Biochemist: Which surface of the Legionellaceae VirK protein does this 63-residue minibinder cover?

The target is: MRIWLLMAVGGVLLLSLNQTHALNNSNILVNFSQLVQAIENGDNVRAIIHFDNCLVKESASQTQKERRLEGATTRFNFTHFFHAQEKINDQLIDTVTTSMKIFIERPSGELLTFSGRLSVFEDNTATLHLDFFNPILHKHQLVLDWLCTISNGEDDNGLVLFNFF

The starting binder is: QRLGGPVTLQDAIRALFSGSPDELLDFIRRYRRYRDDNDDDDDDEALDLLADAAQAFYDQYFQ

The predicted pose of the binder on its target:
């Protein structure tokens, strides 16, 4: 009886400490399902990408393969998104995509489009694809590709998703 | 205080997606200072492109 009561009191204290320890990441979306719920609720979701913790894709340009991936981060907002199943390698994969496109005139007068696409997949992987394209010459001037994974807040994965509601 | 270190592709990408005029200008100024401190080199073609993109983005959305 007395040992059981002491174990029960100690168990409550340990649970309280564990609960406090686990509450430090309440704004982080830790998987694809939580991302889908947040964006479909109209929540304000932001991606932060730690490039040190992402992989350069095998199909990436030689420029990207030769450049260092050092301690930089980026932010990507889900202001406009598309949630759909996409056919990838003959499989339908549930996907959330957000993208941007702008037109750029360089000081030389060269005209380019800049497009960025962040695609997040149901397996908690994501791709970031950036493309600087000359539409007059039909030439891709610079293409950058990363493969990232959604972080649960306690790992080294490179894609951190924040819900700012 | 002097901002050290080379400017990276990730620094440029961070600035482009920041939504912040201050971060865009910070990258542009850092790259121009780095470039002025080093010879013009064909190795920096990607950073030249990204700096031009950052300047165009700033001019289009934040001027």
């Amino acid at each position: 009886m007395r040992i059981w009561l002491l174990m029960a009191v100690g168990g409550v204290l340990l649970l309280s400490l564990n609960q406090t320890h686990a509450l430090n990441n309440s704004n982080i979306l830790v998987n694809f399902s939580q991302l889908v719920q947040a964006i479909e609720n109209g929540d304000n979701v932001r991606a932060i990408i730690h490039f040190d913790n992402c992989l350069v894709k095998e199909s990436a340009s030689q420029t990207q393969k030769e450049r260092r991936l050092e301690g930089a981060t980026t932010r990507f907002n889900f202001t406009h998104f598309f949630h759909a199943q996409e056919k990838i390698n003959d499989q339908l994969i549930d996907t959330v995509t957000t993208s941007m496109k702008i037109f750029i005139e360089r000081p030389s007068g060269e005209l380019l489009t800049f497009s960025g696409r962040l695609s997040v997949f149901e397996d908690n992987t994501a791709t970031l694809h950036l493309d600087f394209f000359n539409p007059i010459l039909h030439k891709h001037q610079l293409v950058l590709d990363w493969l990232c994974t959604i972080s649960n807040g306690e790992d080294d994965n490179g894609l951190v998703l924040f819900n700012f509601f | 205080q002097r901002l050290g270190g080379p400017v990276t592709l990730q620094d440029a990408i961070r600035a482009l997606f920041s939504g912040s005029p201050d971060e865009l200008l910070d990258f542009i100024r850092r790259y121009r200072r780095y470039r002025d401190d080093n010879d013009d080199d064909d190795d920096d073609e990607a950073l030249d492109l990204l700096a031009d993109a950052a300047q165009a983005f700033y001019d289009q959305y934040f001027q």

Structural biologist: It covers a largely hydrophobic surface of strands, including target F76, M100, I102, F114, L130, F132 and L142, bordered by the charged R67 and R106. Binder helix 1 presents L9, Q10, I13, R14 and F17, while helix 3 offers residues such as L49, L50, D52 and F57. The structures and binding effects are all computed, and only experiments could confirm them.

Biochemist: Each trial makes swaps in the running best, initially the starting binder. What does L16->A + D48->N do?

Structural biologist: It scores below the start. Binder L16 in helix 1 grazes target F114 and F132, and binder D48 in helix 3 just reaches target R106. The swaps remove hydrophobic bulk and a negative charge. Either loss could matter, but the variant cannot be placed reliably on the target.

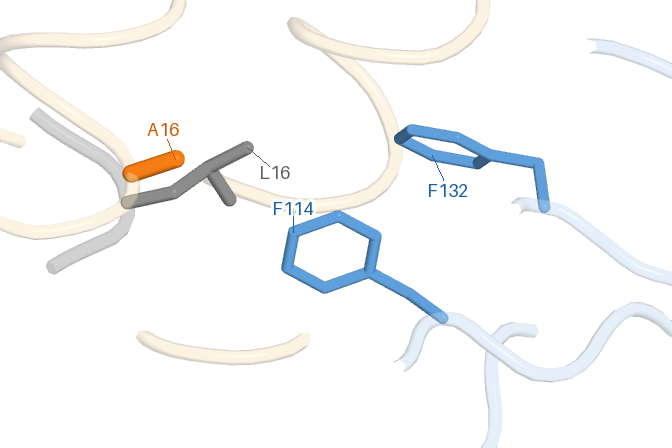
L16->A is shown near target F114 and F132, with the old side chain gray, the new one orange and target residues blue. Here and below, any dashes link polar atoms that lie close in one sampled model; the text follows the consensus of the predictions, so the two can differ.

Biochemist: What about L9->V + S18->T?

Structural biologist: Predicted binding is weaker. Binder L9 in helix 1 rests against target R67, while the binder's loop residue S18 has no consistent partner. Valine is shorter and less suited to helices, which may contribute, but the new contacts are uncertain and neither swap is isolated.

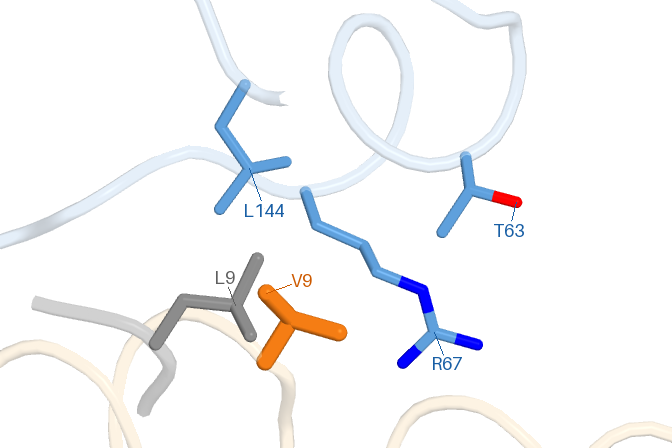
L9->V is shown with target T63, R67 and L144.

Biochemist: How does I13->W + A46->W fare?

Structural biologist: It scores below the running best. Binder I13 nestles among target F51, L130 and L144, and binder A46 in helix 3 meets target L142. Tryptophan may be too bulky at either site, though there is no trustworthy arrangement to show a clash.

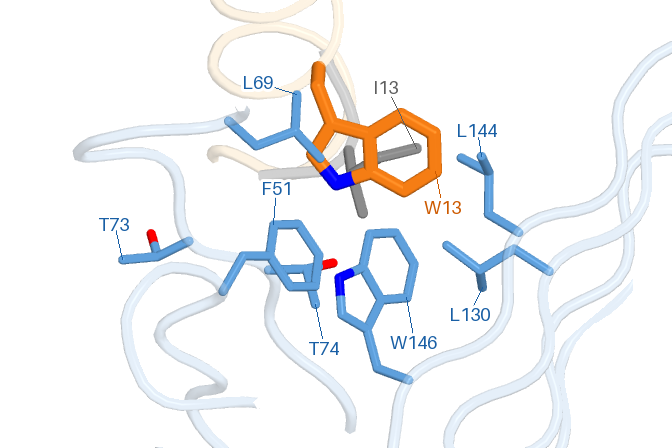
I13->W is shown among target residues including F51, L130, L144 and W146.

Biochemist: And L9->I + L47->F?

Structural biologist: This pair also weakens predicted binding. Both binder leucines adjoin target R67, with L47 in helix 3 only brushing it. The replacements stay hydrophobic, so shape may be the issue, but where they would sit is unresolved.

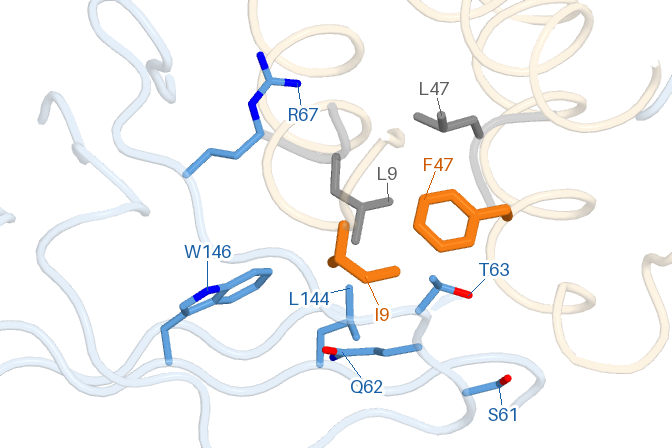
L9->I + L47->F is shown with target T63, R67, L144 and W146.

Biochemist: What happens with L49->E alone?

Structural biologist: Predicted binding is far weaker. Binder L49 lies against target R106, L112, F132, Q141 and L142. The variant has no dependable placement, but I infer that burying a carboxylate among mostly nonpolar neighbors costs more than the nearby arginine can repay.

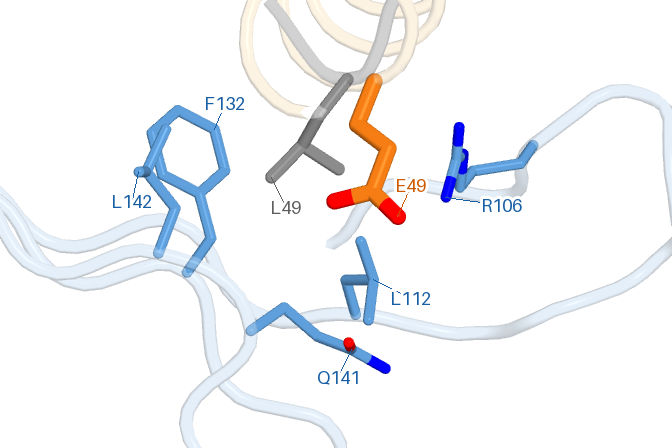
L49->E is laid onto the earlier design's pose, beside target R106, L112, F132 and L142.

Biochemist: And with L9->I + L49->A?

Structural biologist: That scores far below the start, again without a clear binding arrangement. Alanine probably cannot fill the space binder L49 occupies by target F132 and L142. The swap at binder position 9, beside target R67, may share responsibility.

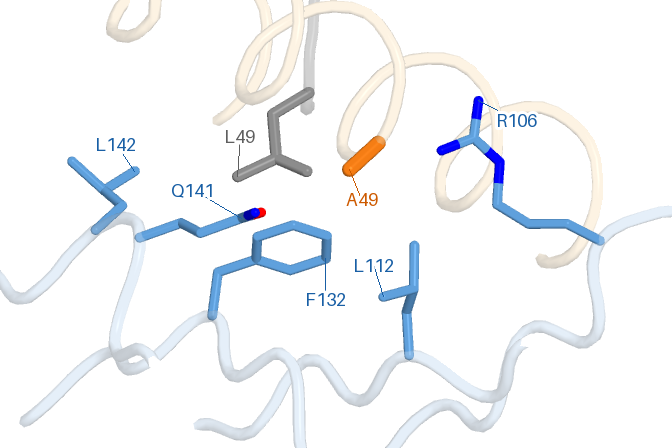
L49->A is shown with target R106, L112, F132 and L142.

Biochemist: What does D43->E do?

Structural biologist: It scores about level, so the start remains the running best. This binder loop position keeps its charge, and neither side chain engages the target consistently.

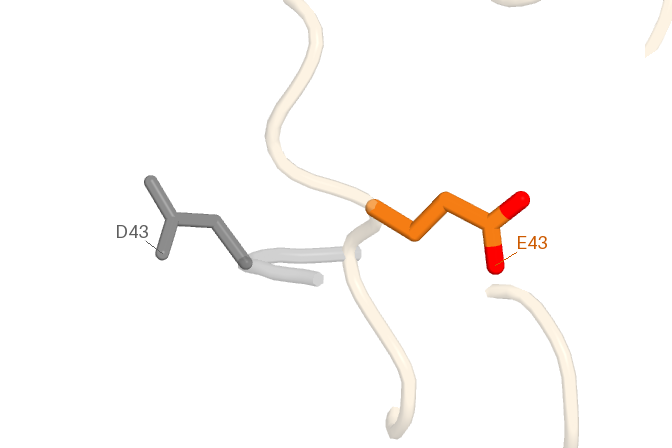
D43->E is shown with the old binder laid onto the new pose and no target residue close enough to draw.

Biochemist: How about R14->E + D42->P?

Structural biologist: Predicted binding is stronger, and both swaps are carried forward. Binder R14 leans on target T74, whereas the glutamate meets target A72 and T73 and hydrogen-bonds to the T73 backbone. Binder position 42 has no lasting target contact either way, though proline may stiffen its loop. Either swap could supply the gain.

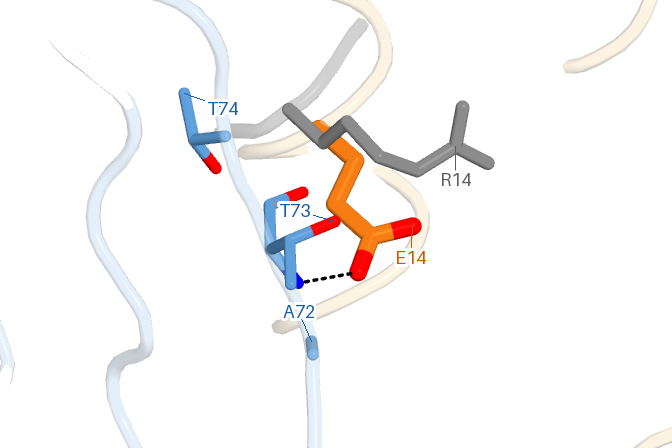
R14->E is shown with target A72, T73 and T74.

Biochemist: From there, what comes of Q10->A + F57->Y?

Structural biologist: It scores far above the running best and replaces it. Binder Q10 touches target L69, E70 and A72, hydrogen-bonding to the E70 backbone. Alanine gives up that bond and sits against target F51 and A72. Helix 1 seems to resettle: binder I13 trades target L144 for F76, and binder E14 exchanges its bond to target T73 for a backbone hydrogen bond with T74. Binder Y57 covers target M100 and I102 as phenylalanine does. The credit belongs to the pair.

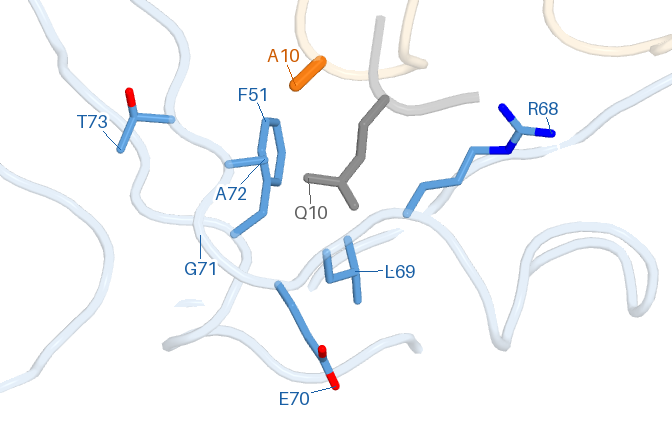
Q10->A is shown with target F51, L69, E70 and A72.

Biochemist: What about L47->Y + A56->Q?

Structural biologist: Predicted binding weakens. Binder Y47 picks up only a glancing contact with target R67, and binder position 56 in helix 3 stays against target I104. Binder Q60, however, loses its hydrogen bond to the backbone of target F103. The longer side chain one turn away may displace it, but that swap is not isolated.

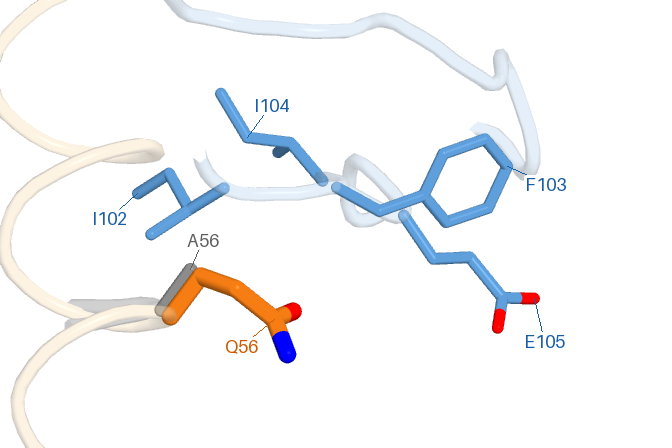
A56->Q is shown with target I102, F103, I104 and E105.

Biochemist: How does L50->F do?

Structural biologist: It scores above the running best and is kept. Binder L50 reaches target F132, while phenylalanine spans L130, F132 and L144. The larger ring probably fills this hydrophobic patch more completely. Elsewhere, binder L16 gains target I102, although binder A10 leaves target F51 and binder E14 loses its backbone hydrogen bond with target T74.

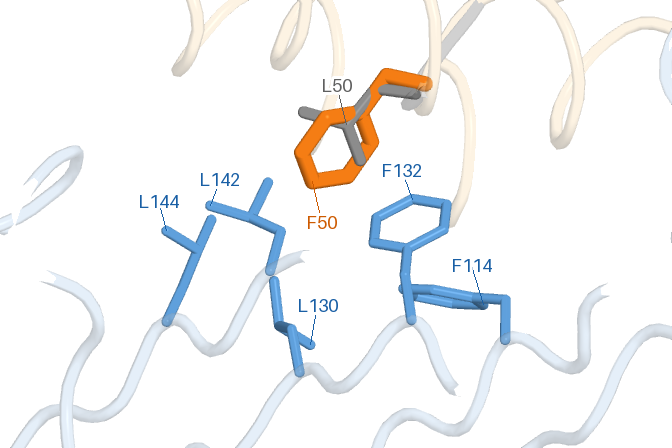
L50->F is shown with target F114, L130, F132, L142 and L144.

Biochemist: And A10->L + F17->L?

Structural biologist: Predicted binding is essentially unchanged, so neither is kept. Binder L10 retains target A72 and adds F51. Binder L17 preserves the contacts with target F76, F114 and L130 and the backbone bond to N77, but loses M100. Both swaps may be tolerated, or a gain may cancel a loss.

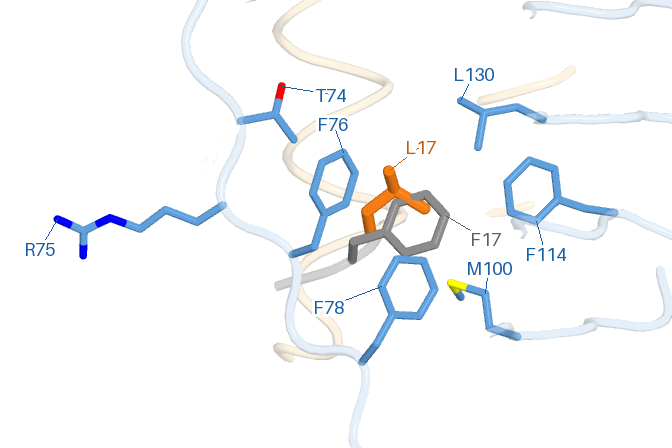
F17->L is shown with target F76, M100, F114 and L130.

Biochemist: What follows from L16->P + F17->Q?

Structural biologist: The design scores far below the running best. Binder position 16 lets go of target I102 and F114. Binder Q17 hydrogen-bonds to target T74 but gives up the ring's hydrophobic contacts and the backbone bond to target N77. Binder I13 also loses target L130 and W146. Proline likely distorts helix 1, while glutamine is a poor match for a nonpolar patch.

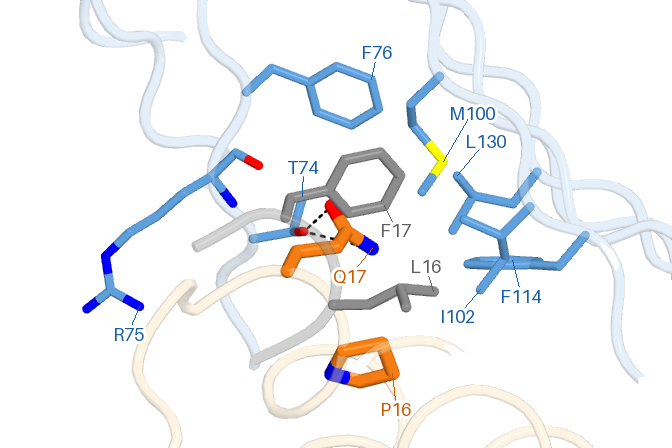
L16->P + F17->Q is shown with target T74, F76, M100, I102, F114 and L130.

Biochemist: What about D44->E + Y57->P?

Structural biologist: Far weaker binding is predicted. Binder loop residue 44 loses its salt bridge to target R67, although binder D43 takes over that pairing. Proline at binder position 57 abandons target M100 and I102, and binder E45 and Q60 lose their links to target R106 and F103, respectively. A disrupted helix 3 is plausible, since proline lacks the backbone hydrogen a helix uses, but both swaps may contribute.

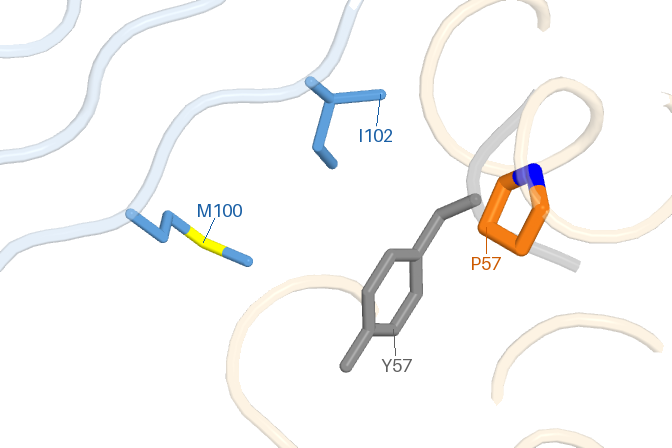
Y57->P is shown with target M100 and I102.

Biochemist: How does D48->W + Q60->F compare?

Structural biologist: It falls far below the running best. Binder position 48 only skims target R106 before and after, but binder E45 loses its salt bridge to that arginine. At binder position 60, phenylalanine cannot reproduce the hydrogen bond to the target F103 backbone and finds no other partner. The pair seems to sacrifice polar interactions without burying either ring against the target.

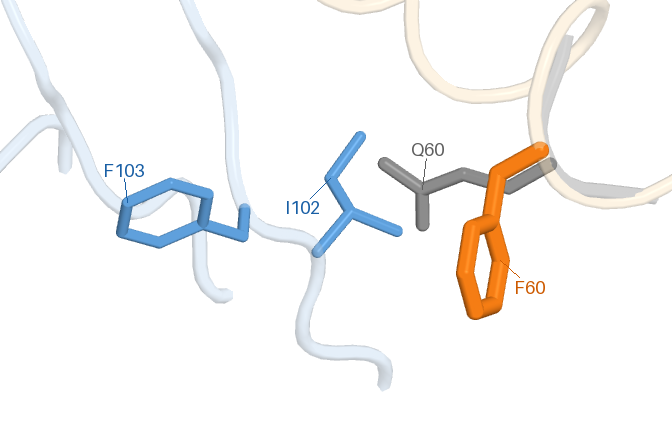
Q60->F is shown with target I102 and F103.

Biochemist: And E14->W?

Structural biologist: It scores about the same, so glutamate stays. Binder E14 now touches target T74 and forms a salt bridge with R75, whereas tryptophan lies along target T73, T74 and R75. Broader contact may offset losing both the salt bridge and the backbone bond between binder F17 and target N77.

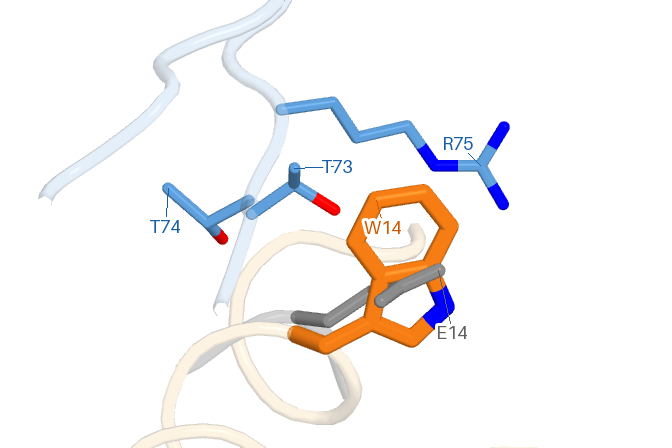
E14->W is shown with target T73, T74 and R75.

Biochemist: What does L16->I + L49->D give?

Structural biologist: Much weaker predicted binding, with no credible placement. In the running best, binder L16 contacts target I102 and F114, and binder L49 contacts target R106, F132 and L142. Given the earlier glutamate result, I suspect the charge at position 49.

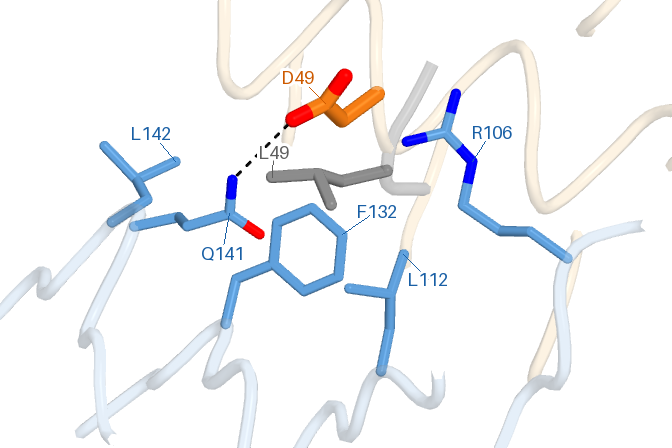
L49->D is shown with target R106, L112, F132 and L142.

Biochemist: And L16->I by itself?

Structural biologist: Predicted binding holds steady, and leucine stays. Binder I16 meets target M100 in place of I102 and F114, while binder F50 and A53 pick up target F114. This tolerance points to L49->D as the main cause of the previous drop.

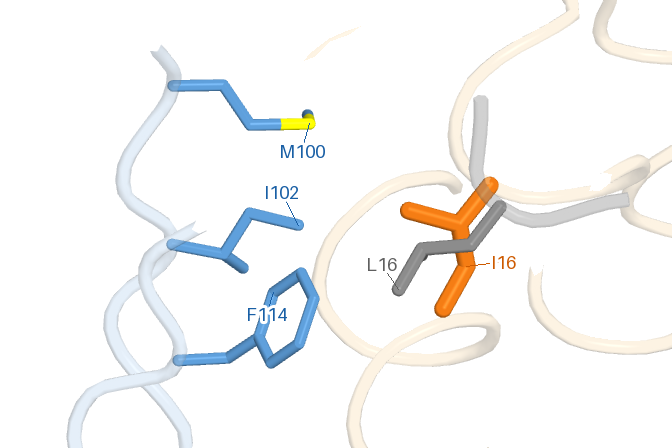
L16->I is shown with target M100, I102 and F114.

Biochemist: What happens with F50->V?

Structural biologist: It scores below the running best. Valine keeps target F132 but no longer reaches L130 or L144. Both leucine and valine trail phenylalanine here, suggesting that this patch rewards the ring's reach.

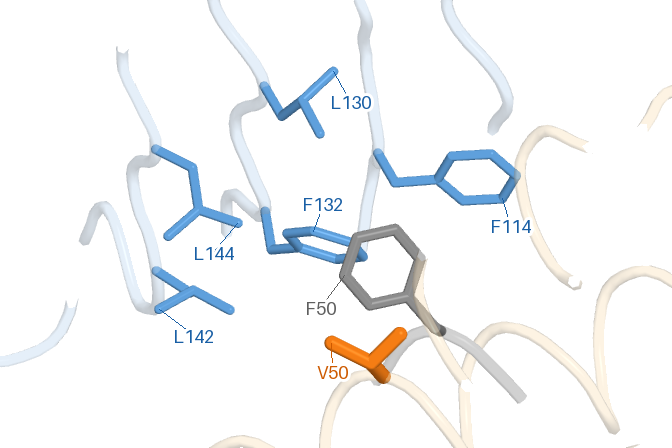
F50->V is shown with target F114, L130, F132, L142 and L144.

Biochemist: Which design comes out best overall?

Structural biologist: The one carrying Q10->A + R14->E + D42->P + L50->F + F57->Y, whose predicted binding is far stronger than the start's and whose interface is modelled with confidence.

Its sequence is: QRLGGPVTLADAIEALFSGSPDELLDFIRRYRRYRDDNDDDPDDEALDLFADAAQAYYDQYFQ

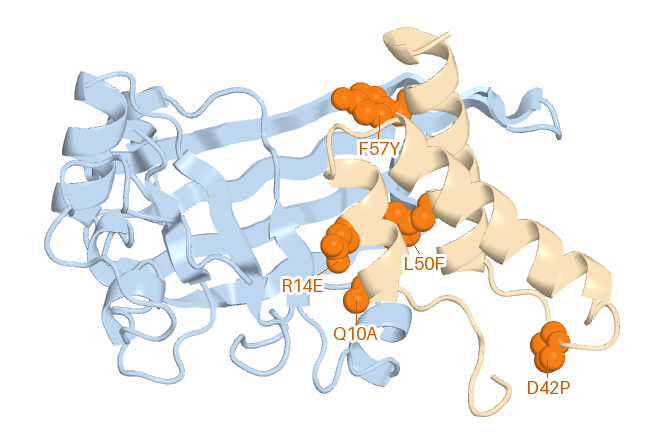
The final complex is shown with the target pale blue, the binder pale orange and side chains that differ from the start as orange spheres.

Biochemist: So what does this target want from a binder?

Structural biologist: The predictions favor a hydrophobic face built from two helices. On binder helix 3, that means leucine at 49 against target F132 and L142, phenylalanine at 50 across target L130, F132 and L144, and an aromatic ring at 57 over target M100 and I102. On helix 1, it means isoleucine at 13 and nonpolar side chains at 16 and 17, with some freedom of shape at those two. Positions 10 and 14 look more permissive: alanine or, in a paired swap, leucine serves at 10, and glutamate or tryptophan at 14.

Around that core, the favored design has polar partners: binder E14 and E23 for target R75, binder D44 for target R67, binder E45 and D52 for target R106, and binder Q60 for the target F103 backbone.

The predictions argue most directly against an acidic side chain at binder position 49 or a smaller one at 50. Paired swaps also caution against alanine at 49, proline within the contacting helices, a polar residue at 17, extra bulk at 13, 46 or 56, and aromatic replacements at 48 and 60.